Researcher: The target is the Exocyst complex component Sec3 PIP2-binding N-terminal domain-containing protein, possibly just one domain of it: MSAKSAINKAVFTPHDEKMLAAVQVKRRTKKKIPFLATGGQGDYMTFICLSVTNKKPSHVSITKVKQFPGSSSFAKRSMWTIDQLRQVNGCDPNKDCPEFDLAFDNAFDQWVAGSAGEKCTFIQILHHTCQRYSSQSKPEFVNCQSKLLGGKRHSDKTHHLSCSY

The starting design is a 78-residue minibinder: LEGMSPEEIEALARVMARITLREFREAYPQPEELQDLIRDFRENSRILARSGSIRARDDLRAAELMLQYFEEEERRRQ

Predicted structure:
């Protein structure tokens, strides 16, 4: 069973939710910090997961999930509603890169995905989910290559608001 | 740690907790990131301590103190 399938079954299915996407990440840092006992190199796994409730009204959540060495279970660390997401930063508007940042009302996380492709898939799903389910204001997507977002705001000069739906 | 009294071991843990918390805070100044990292350090140390690592037992104590100090500091910032 894949890690993503296992997370969905253990973390989301019991709460009548379906996982839409997940990406394995490590914290981005310019400075290495030794863990005194572990040697410091992410012996555990972190996943950023996007999910939706099966029952209406649909609620979409972003959940930070950890799996520590020697454990088959997953630890849910943080959960936000999609309406708490303020900004998604692709970190480089000109090149594929695995880095991305998530800014919420009360939190800011800087991540590195396993690859630029894994980031791209996650951000594409996240963007489409925000377009579909965000109620009032959508998060700002900045420093993202256009392929991550699926379209341009001004691709049609006559009706620039066509992308807001 | 051989030859150290319980009081000396605890004093070392407190020093290490403050130093390590400062280092973590310099790298991750955002409170959510910092808290997440301290929790990860504690959990990793706890797992290693259960497997018999003496060093990890001392690290676990330091991590517990770091979380305590962090939470106290965050309450004051309210």
């Amino acid at each position: 069973m894949s890690a993503k399938s296992a997370i969905n079954k253990a973390v989301f299915t019991p709460h009548d939710e379906k996982m839409l996407a997940a990406v394995q990440v490590k914290r981005r840092t310019k400075k290495k910090i030794p863990f005194l006992a572990t040697g410091g190199q992410g012996d555990y796994m972190t996943f950023i997961c996007l999910s939706v409730t099966n029952k209406k009204p649909s609620h979409v959540s972003i959940t930070k999930v950890k799996q520590f060495p020697g454990s088959s279970s997953f630890a849910k660390r943080s959960m936000w509603t999609i309406d708490q997401l303020r900004q998604v930063n692709g970190c480089d508007p000109n090149k594929d890169c695995p880095e991305f940042d998530l800014a919420f009302d009360n939190a800011f996380d800087q991540w590195v995905a396993g690859s630029a492709g894994e980031k791209c898939t996650f951000i594409q799903i996240l963007h489409h989910t925000c377009q579909r389910y965000s109620s009032q204001s959508k998060p700002e997507f900045v420093n993202c290559q256009s392929k991550l977002l699926g379209g341009k705001r001004h691709s049609d000069k006559t009706h620039h608001l066509s992308c807001s739906y | 740690l051989e030859g150290m009294s319980p009081e000396e071991i605890e004093a070392l843990a407190r020093v290490m907790a403050r130093i390590t918390l400062r280092e973590f805070r310099e790298a991750y100044p955002q409170p959510e990131e910092l808290q997440d990292l301290i929790r990860d350090f504690r959990e990793n140390s706890r797992i290693l301590a259960r497997s018999g690592s003496i060093r990890a037992r001392d690290d676990l104590r330091a991590a517990e103190l770091m979380l305590q100090y962090f939470e106290e500091e965050e309450r004051r910032r309210q």

Where do they meet?

Modeller: Mostly along the binder's second helix. The target's strands present a basic cluster, R27, K64, K66 and R77, along with A107, F108 and D109. Its loops supply hydrophobic residues, including I33, F35, L36, Y44 and F68. All structures and binding changes here are computed predictions, not measurements.

Researcher: Would the binder mutant D59V outcompete the starting design for the target?

Modeller: Plausibly not; they are predicted to be evenly matched. In helix 3, D59 rests on target L36 and hydrogen-bonds to the backbone of A37. Valine only grazes target F35, while binder F24 picks up L36, which may compensate. The start remains the running best.

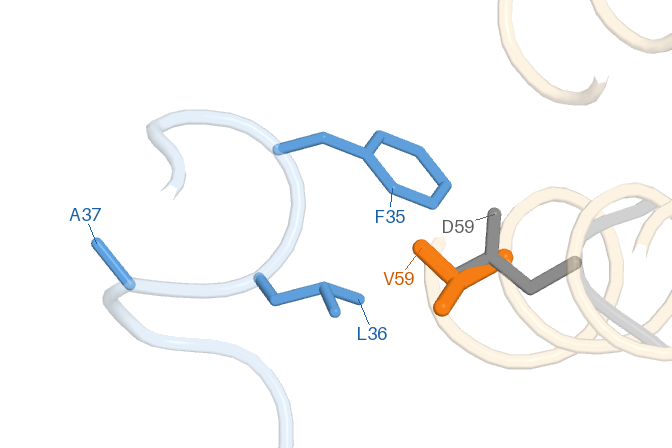
D59V near target F35, L36 and A37, with the old side chain gray, the new one orange and target residues blue. Dashes in these pictures mark polar contacts in a single prediction; some don't hold up in repeat predictions, and the text doesn't count them.

Researcher: Would you expect N44L to help the binder engage the target?

Modeller: No, it is predicted to hinder engagement severely. N44, in helix 2, lightly brushes target T38, Y44, F68 and P69, and the leucine mutant has no reliable bound structure. Such faint contacts don't explain so large a loss.

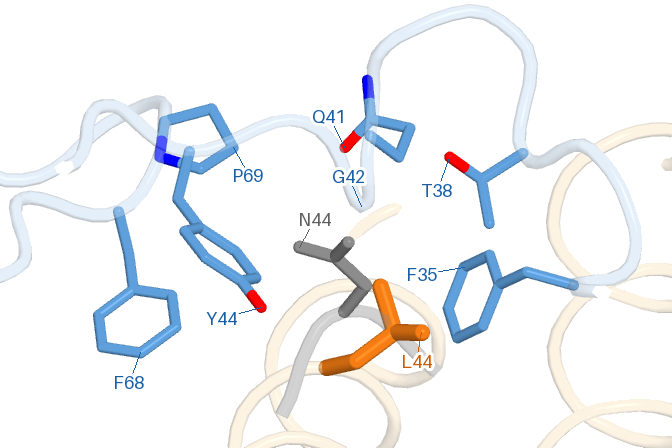
N44L among target T38, Y44, F68 and P69.

Researcher: Is D40P a poorer binder than the running best?

Modeller: Yes, far poorer in the prediction. D40, in helix 2, forms salt bridges with target K66 and R77, hydrogen-bonds to Y44 and lies against F68. The mutant cannot be placed with confidence. Proline removes the charge and can kink a helix midway, and either could be responsible.

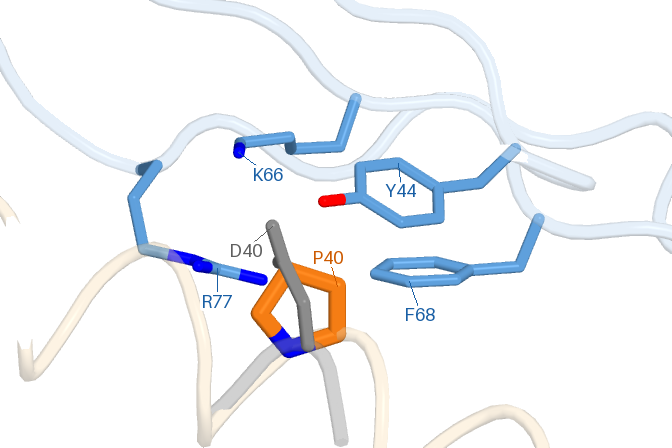
D40P laid onto the earlier design's pose, beside target Y44, K66, F68 and R77.

Researcher: What is the expected affinity change for E33Q?

Modeller: A predicted decrease. E33, near the start of helix 2, forms a salt bridge with target R27, though it also lies near the like-charged D109. With glutamine the pose is uncertain. It probably gives up the bridge without supplying enough in return.

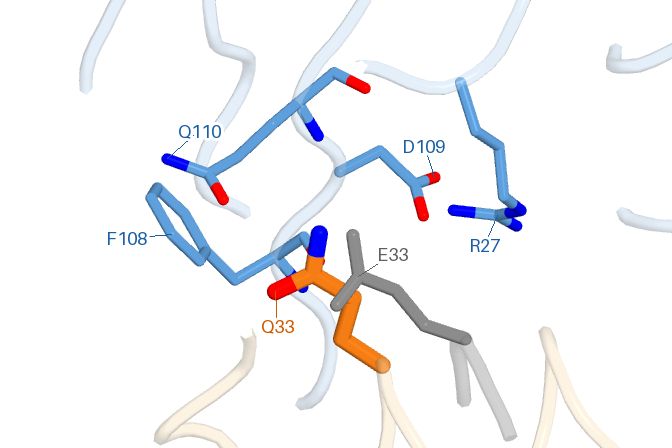
E33Q beside target R27, F108 and D109.

Researcher: Would E43Y outcompete the running best?

Modeller: No, it is expected to lose. E43, in helix 2, leans on target F68. Tyrosine could in principle stack with that ring, but no dependable complex emerges, so the cause is unclear.

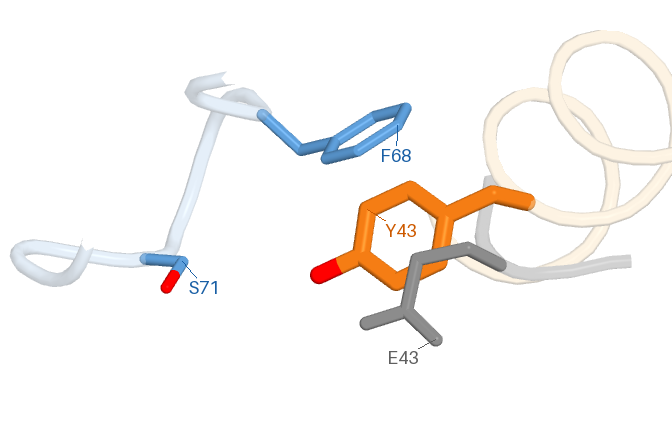
E43Y near target F68 and S71.

Researcher: Should S45F help the binder engage?

Modeller: No, modelled engagement is much worse. S45, in helix 2, has no lasting target contact, and the mutant's placement is unresolved. A large ring replacing a small serine may crowd the binder's own fold or the interface.

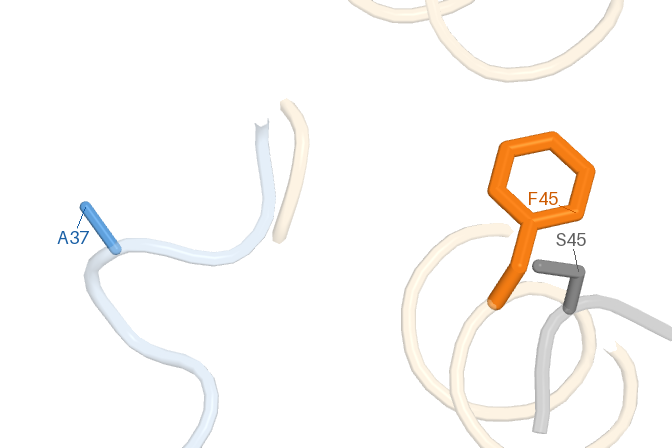
S45F near target A37.

Researcher: Is E33K a poorer binder than the running best?

Modeller: Yes, it is predicted to be much poorer, with no trustworthy pose. Lysine puts a positive charge where glutamate pairs with target R27. Turning attraction into repulsion would plausibly cost more than neutral glutamine does.

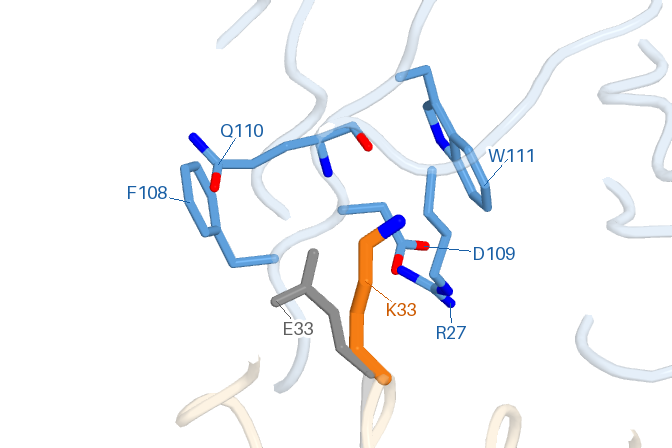
E33K laid onto the earlier design's pose, near target R27, F108 and D109.

Researcher: What affinity change is expected for E32Y?

Modeller: None to speak of is predicted. E32, early in helix 2, hydrogen-bonds to target S78 and touches A107. Tyrosine loses that bond but lies against both A107 and F108, apparently an even trade. The starting design is still the running best.

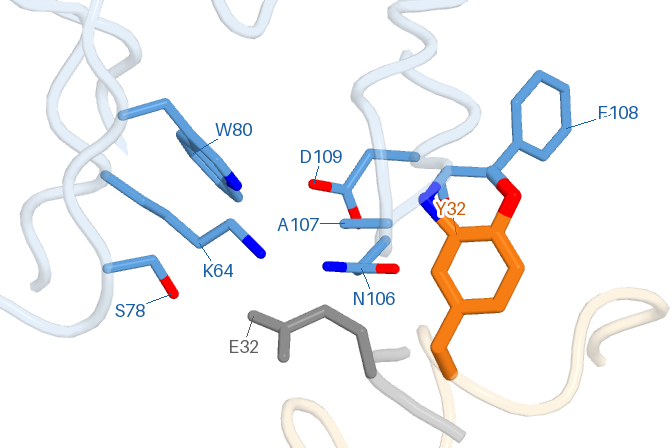
E32Y among target S78, W80, A107 and F108.

Researcher: Would D58F outcompete the running best?

Modeller: Yes, the prediction is that it would. D58, in helix 3, makes no consistent target contact, and phenylalanine only skims target F35. Elsewhere, binder R55 gains a hydrogen bond to the F35 backbone and binder F41 meets target G40, although binder E32 comes near the like-charged target D109. The benefit may be indirect, through better seating against this loop. D58F is carried forward.

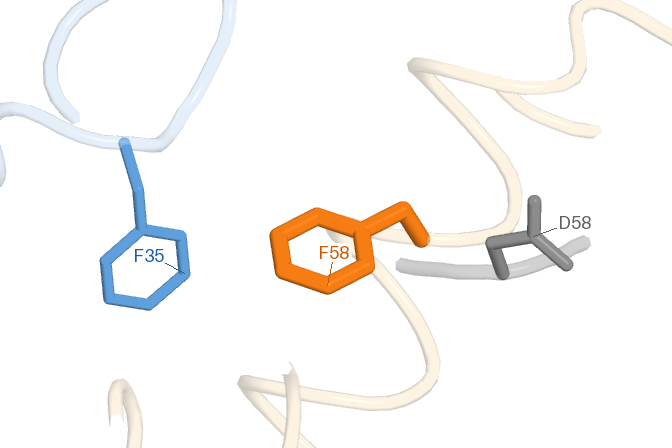
D58F beside target F35.

Researcher: Would you expect D36K to help engagement?

Modeller: No, it is predicted to hinder it greatly. From helix 2, D36 forms salt bridges with target R27, K64, K66 and R77. Lysine would bring a positive charge into that cluster, and repulsion is the likely reason no convincing complex appears.

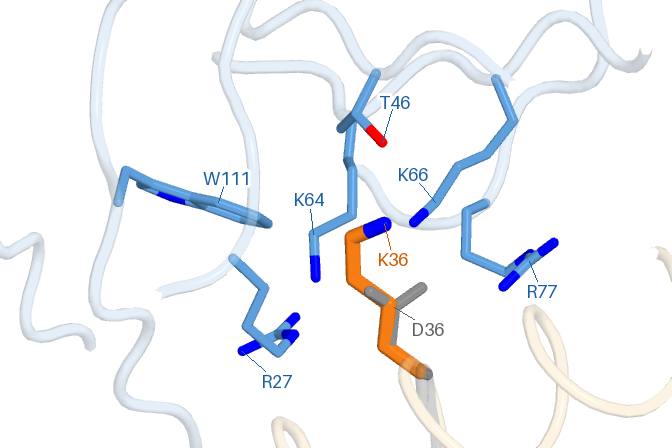
D36K laid onto the earlier design's pose, among target R27, K64, K66 and R77.

Researcher: Is R39L a poorer binder than the running best?

Modeller: No, it is predicted to be a better one. R39, in helix 2, presses against target R77, putting two positive charges together. Leucine keeps the contact without the charge, so it probably relieves repulsion. R39L joins D58F in the running best.

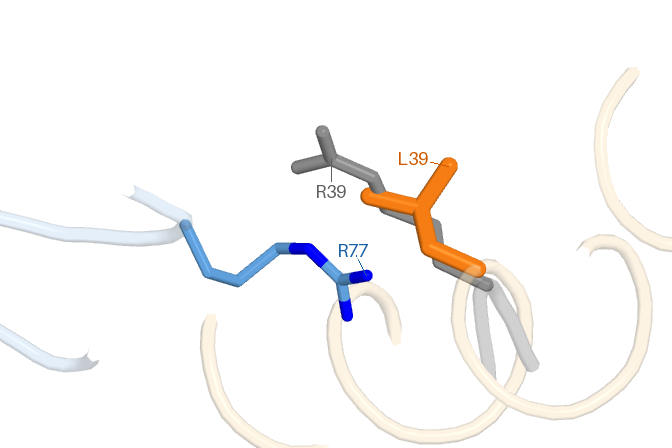
R39L beside target R77.

Researcher: What is the expected affinity change for M16W?

Modeller: Essentially none is computed. Both side chains reach target F35 from helix 1. Binder A27 gains contact with target K31, while binder F24 and F41 lose target K32 and I33, respectively. The larger ring seems only to redistribute contacts, and M16 stays.

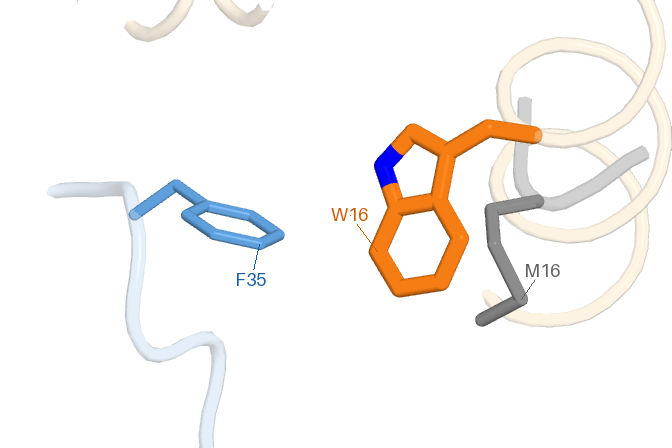
M16W beside target F35.

Researcher: Would E43M outcompete the running best?

Modeller: Plausibly not; they look evenly matched in the prediction. Methionine rests on target F68 just as glutamate does. The charge therefore seems dispensable, and tyrosine's earlier loss may reflect its rigid bulk. E43 is kept.

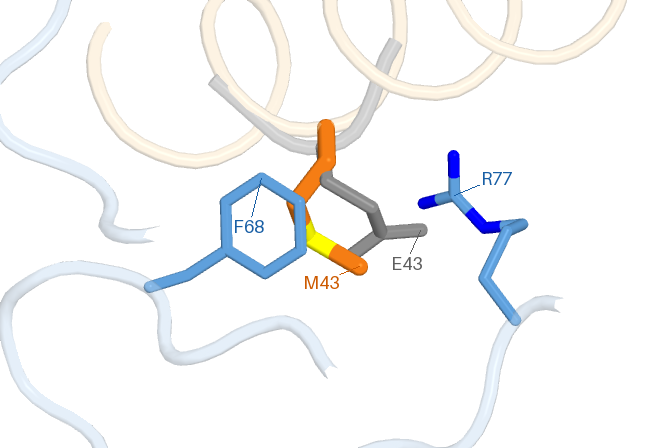
E43M near target F68 and R77.

Researcher: Should F41Y help the binder engage?

Modeller: No, predicted engagement seems unaffected. In the running best, F41 of helix 2 touches target I33, whereas tyrosine touches L36. One hydrophobic partner in that loop appears as good as the other, and F41 remains.

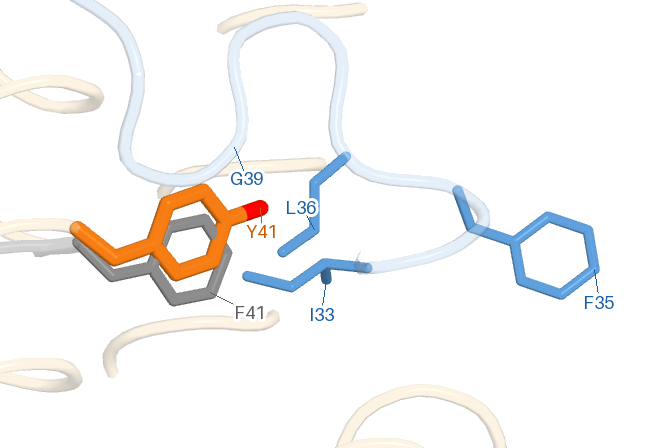
F41Y among target I33, F35 and L36.

Researcher: Is L37F a poorer binder than the running best?

Modeller: Yes, poorer as modelled. L37, in helix 2, lies against target R27, while phenylalanine meets I33 and G40 instead. Binder A27 gains target K31, and binder F24 loses target K32. The new contacts may not repay the lost packing on R27.

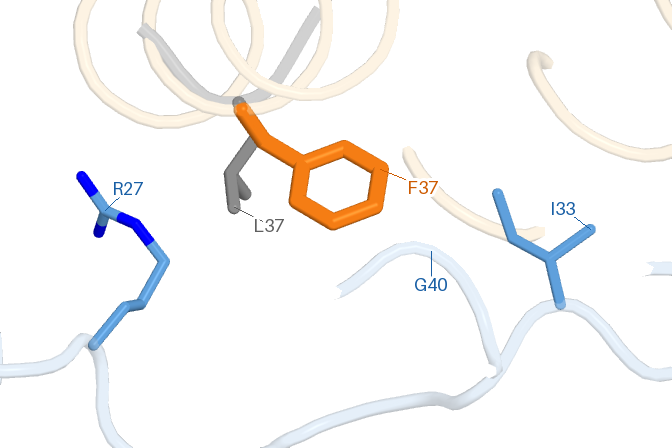
L37F among target R27, I33 and G40.

Researcher: What affinity change is expected for E33P?

Modeller: A predicted increase. Glutamate here bridges to target R27 and K30 but sits near the acidic D109. Proline gives up those bridges and settles on target A107, and binder Q30 gains a hydrogen bond to the target's F108 backbone. Binder F24 loses target K31 and K32, and binder Y28 loses its bond to the target's K30 backbone. Proline often suits a helix's first turn, so it may steady this end while removing the repulsion with D109. E33P is carried forward.

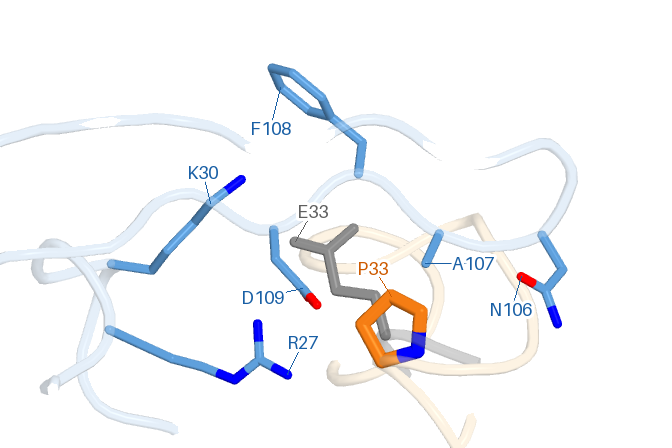
E33P among target R27, K30, A107, F108 and D109.

Researcher: Would P33Q outcompete the running best?

Modeller: No, it is predicted to lose. Glutamine trades proline's contact with target A107 for a hydrogen bond to the F108 backbone, and binder Q30 loses its own bond there. Binder P31 loses its packing on target N106, and binder E32 its backbone bond to it. Binder A27 and L37 gain target K31 and R27, respectively, but binder D36 nears the like-charged target D109. Glutamine seems to offer neither glutamate's salt bridges nor proline's shaping of the helix start.

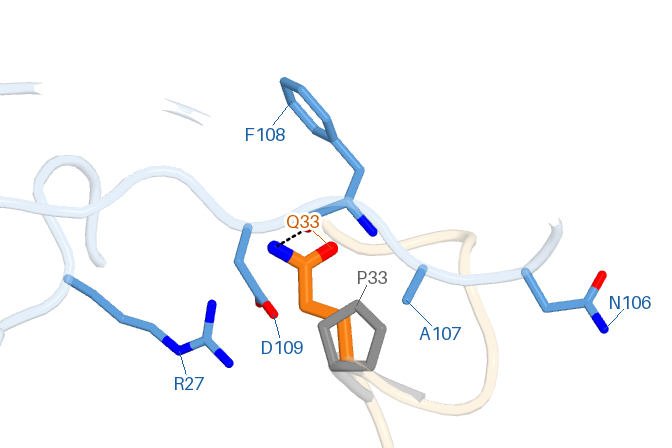
P33Q near target N106, A107, F108 and D109.

Researcher: Would you expect Y28F to help engagement?

Modeller: No, computed engagement is about the same. Y28, in the loop before helix 2, contacts target R27 and K30. Phenylalanine keeps R27 and exchanges K30 for I33 and L36, suggesting that the hydroxyl matters little. Y28 stays.

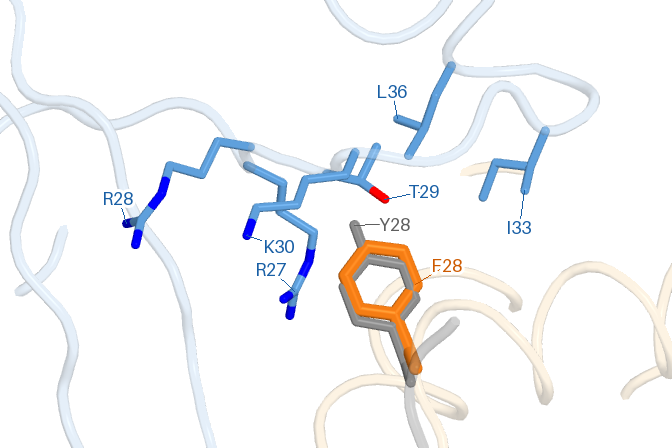
Y28F among target R27, K30, I33 and L36.

Researcher: Which design ranks best overall?

Modeller: The one carrying E33P, R39L and D58F. It is predicted to bind far better than the start, with a confidently modelled interface. Its sequence is: LEGMSPEEIEALARVMARITLREFREAYPQPEPLQDLILDFRENSRILARSGSIRARFDLRAAELMLQYFEEEERRRQ

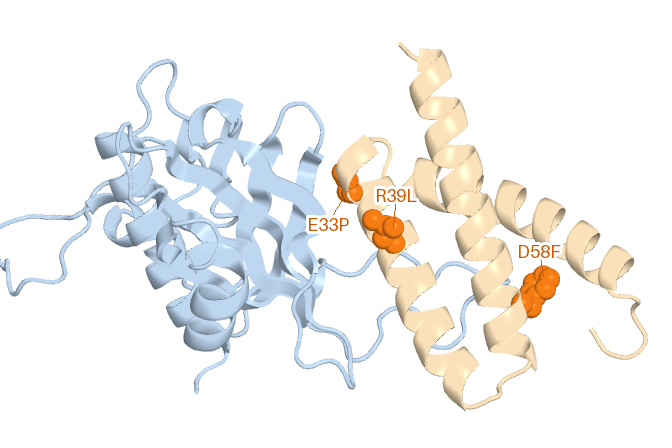
The whole final complex, with the target pale blue, the binder pale orange and the side chains that differ from the start as orange spheres.

Researcher: What does this target want from a binder?

Modeller: The predictions favor a helix that points acidic side chains into the target's basic cluster. Binder D36 reaches target R27, K64, K66 and R77, and binder D40 reaches K66, R77 and Y44. Beside them, they favor uncharged leucine at 39, against target R77. Proline is preferred at 33, where the helix start and binder Q30 meet target N106 to F108, and phenylalanine is preferred to aspartate at 58, near target F35.

Binder positions 16, 28, 32, 41 and 59 tolerate the mutations tried without gaining from them, and 43 accepts flexible glutamate or methionine against target F68. The predictions disfavor positive charge at 33, 36 or 39, glutamine at 33, proline at 40, leucine in place of N44, and the aromatic rings tried at 37, 43 and 45.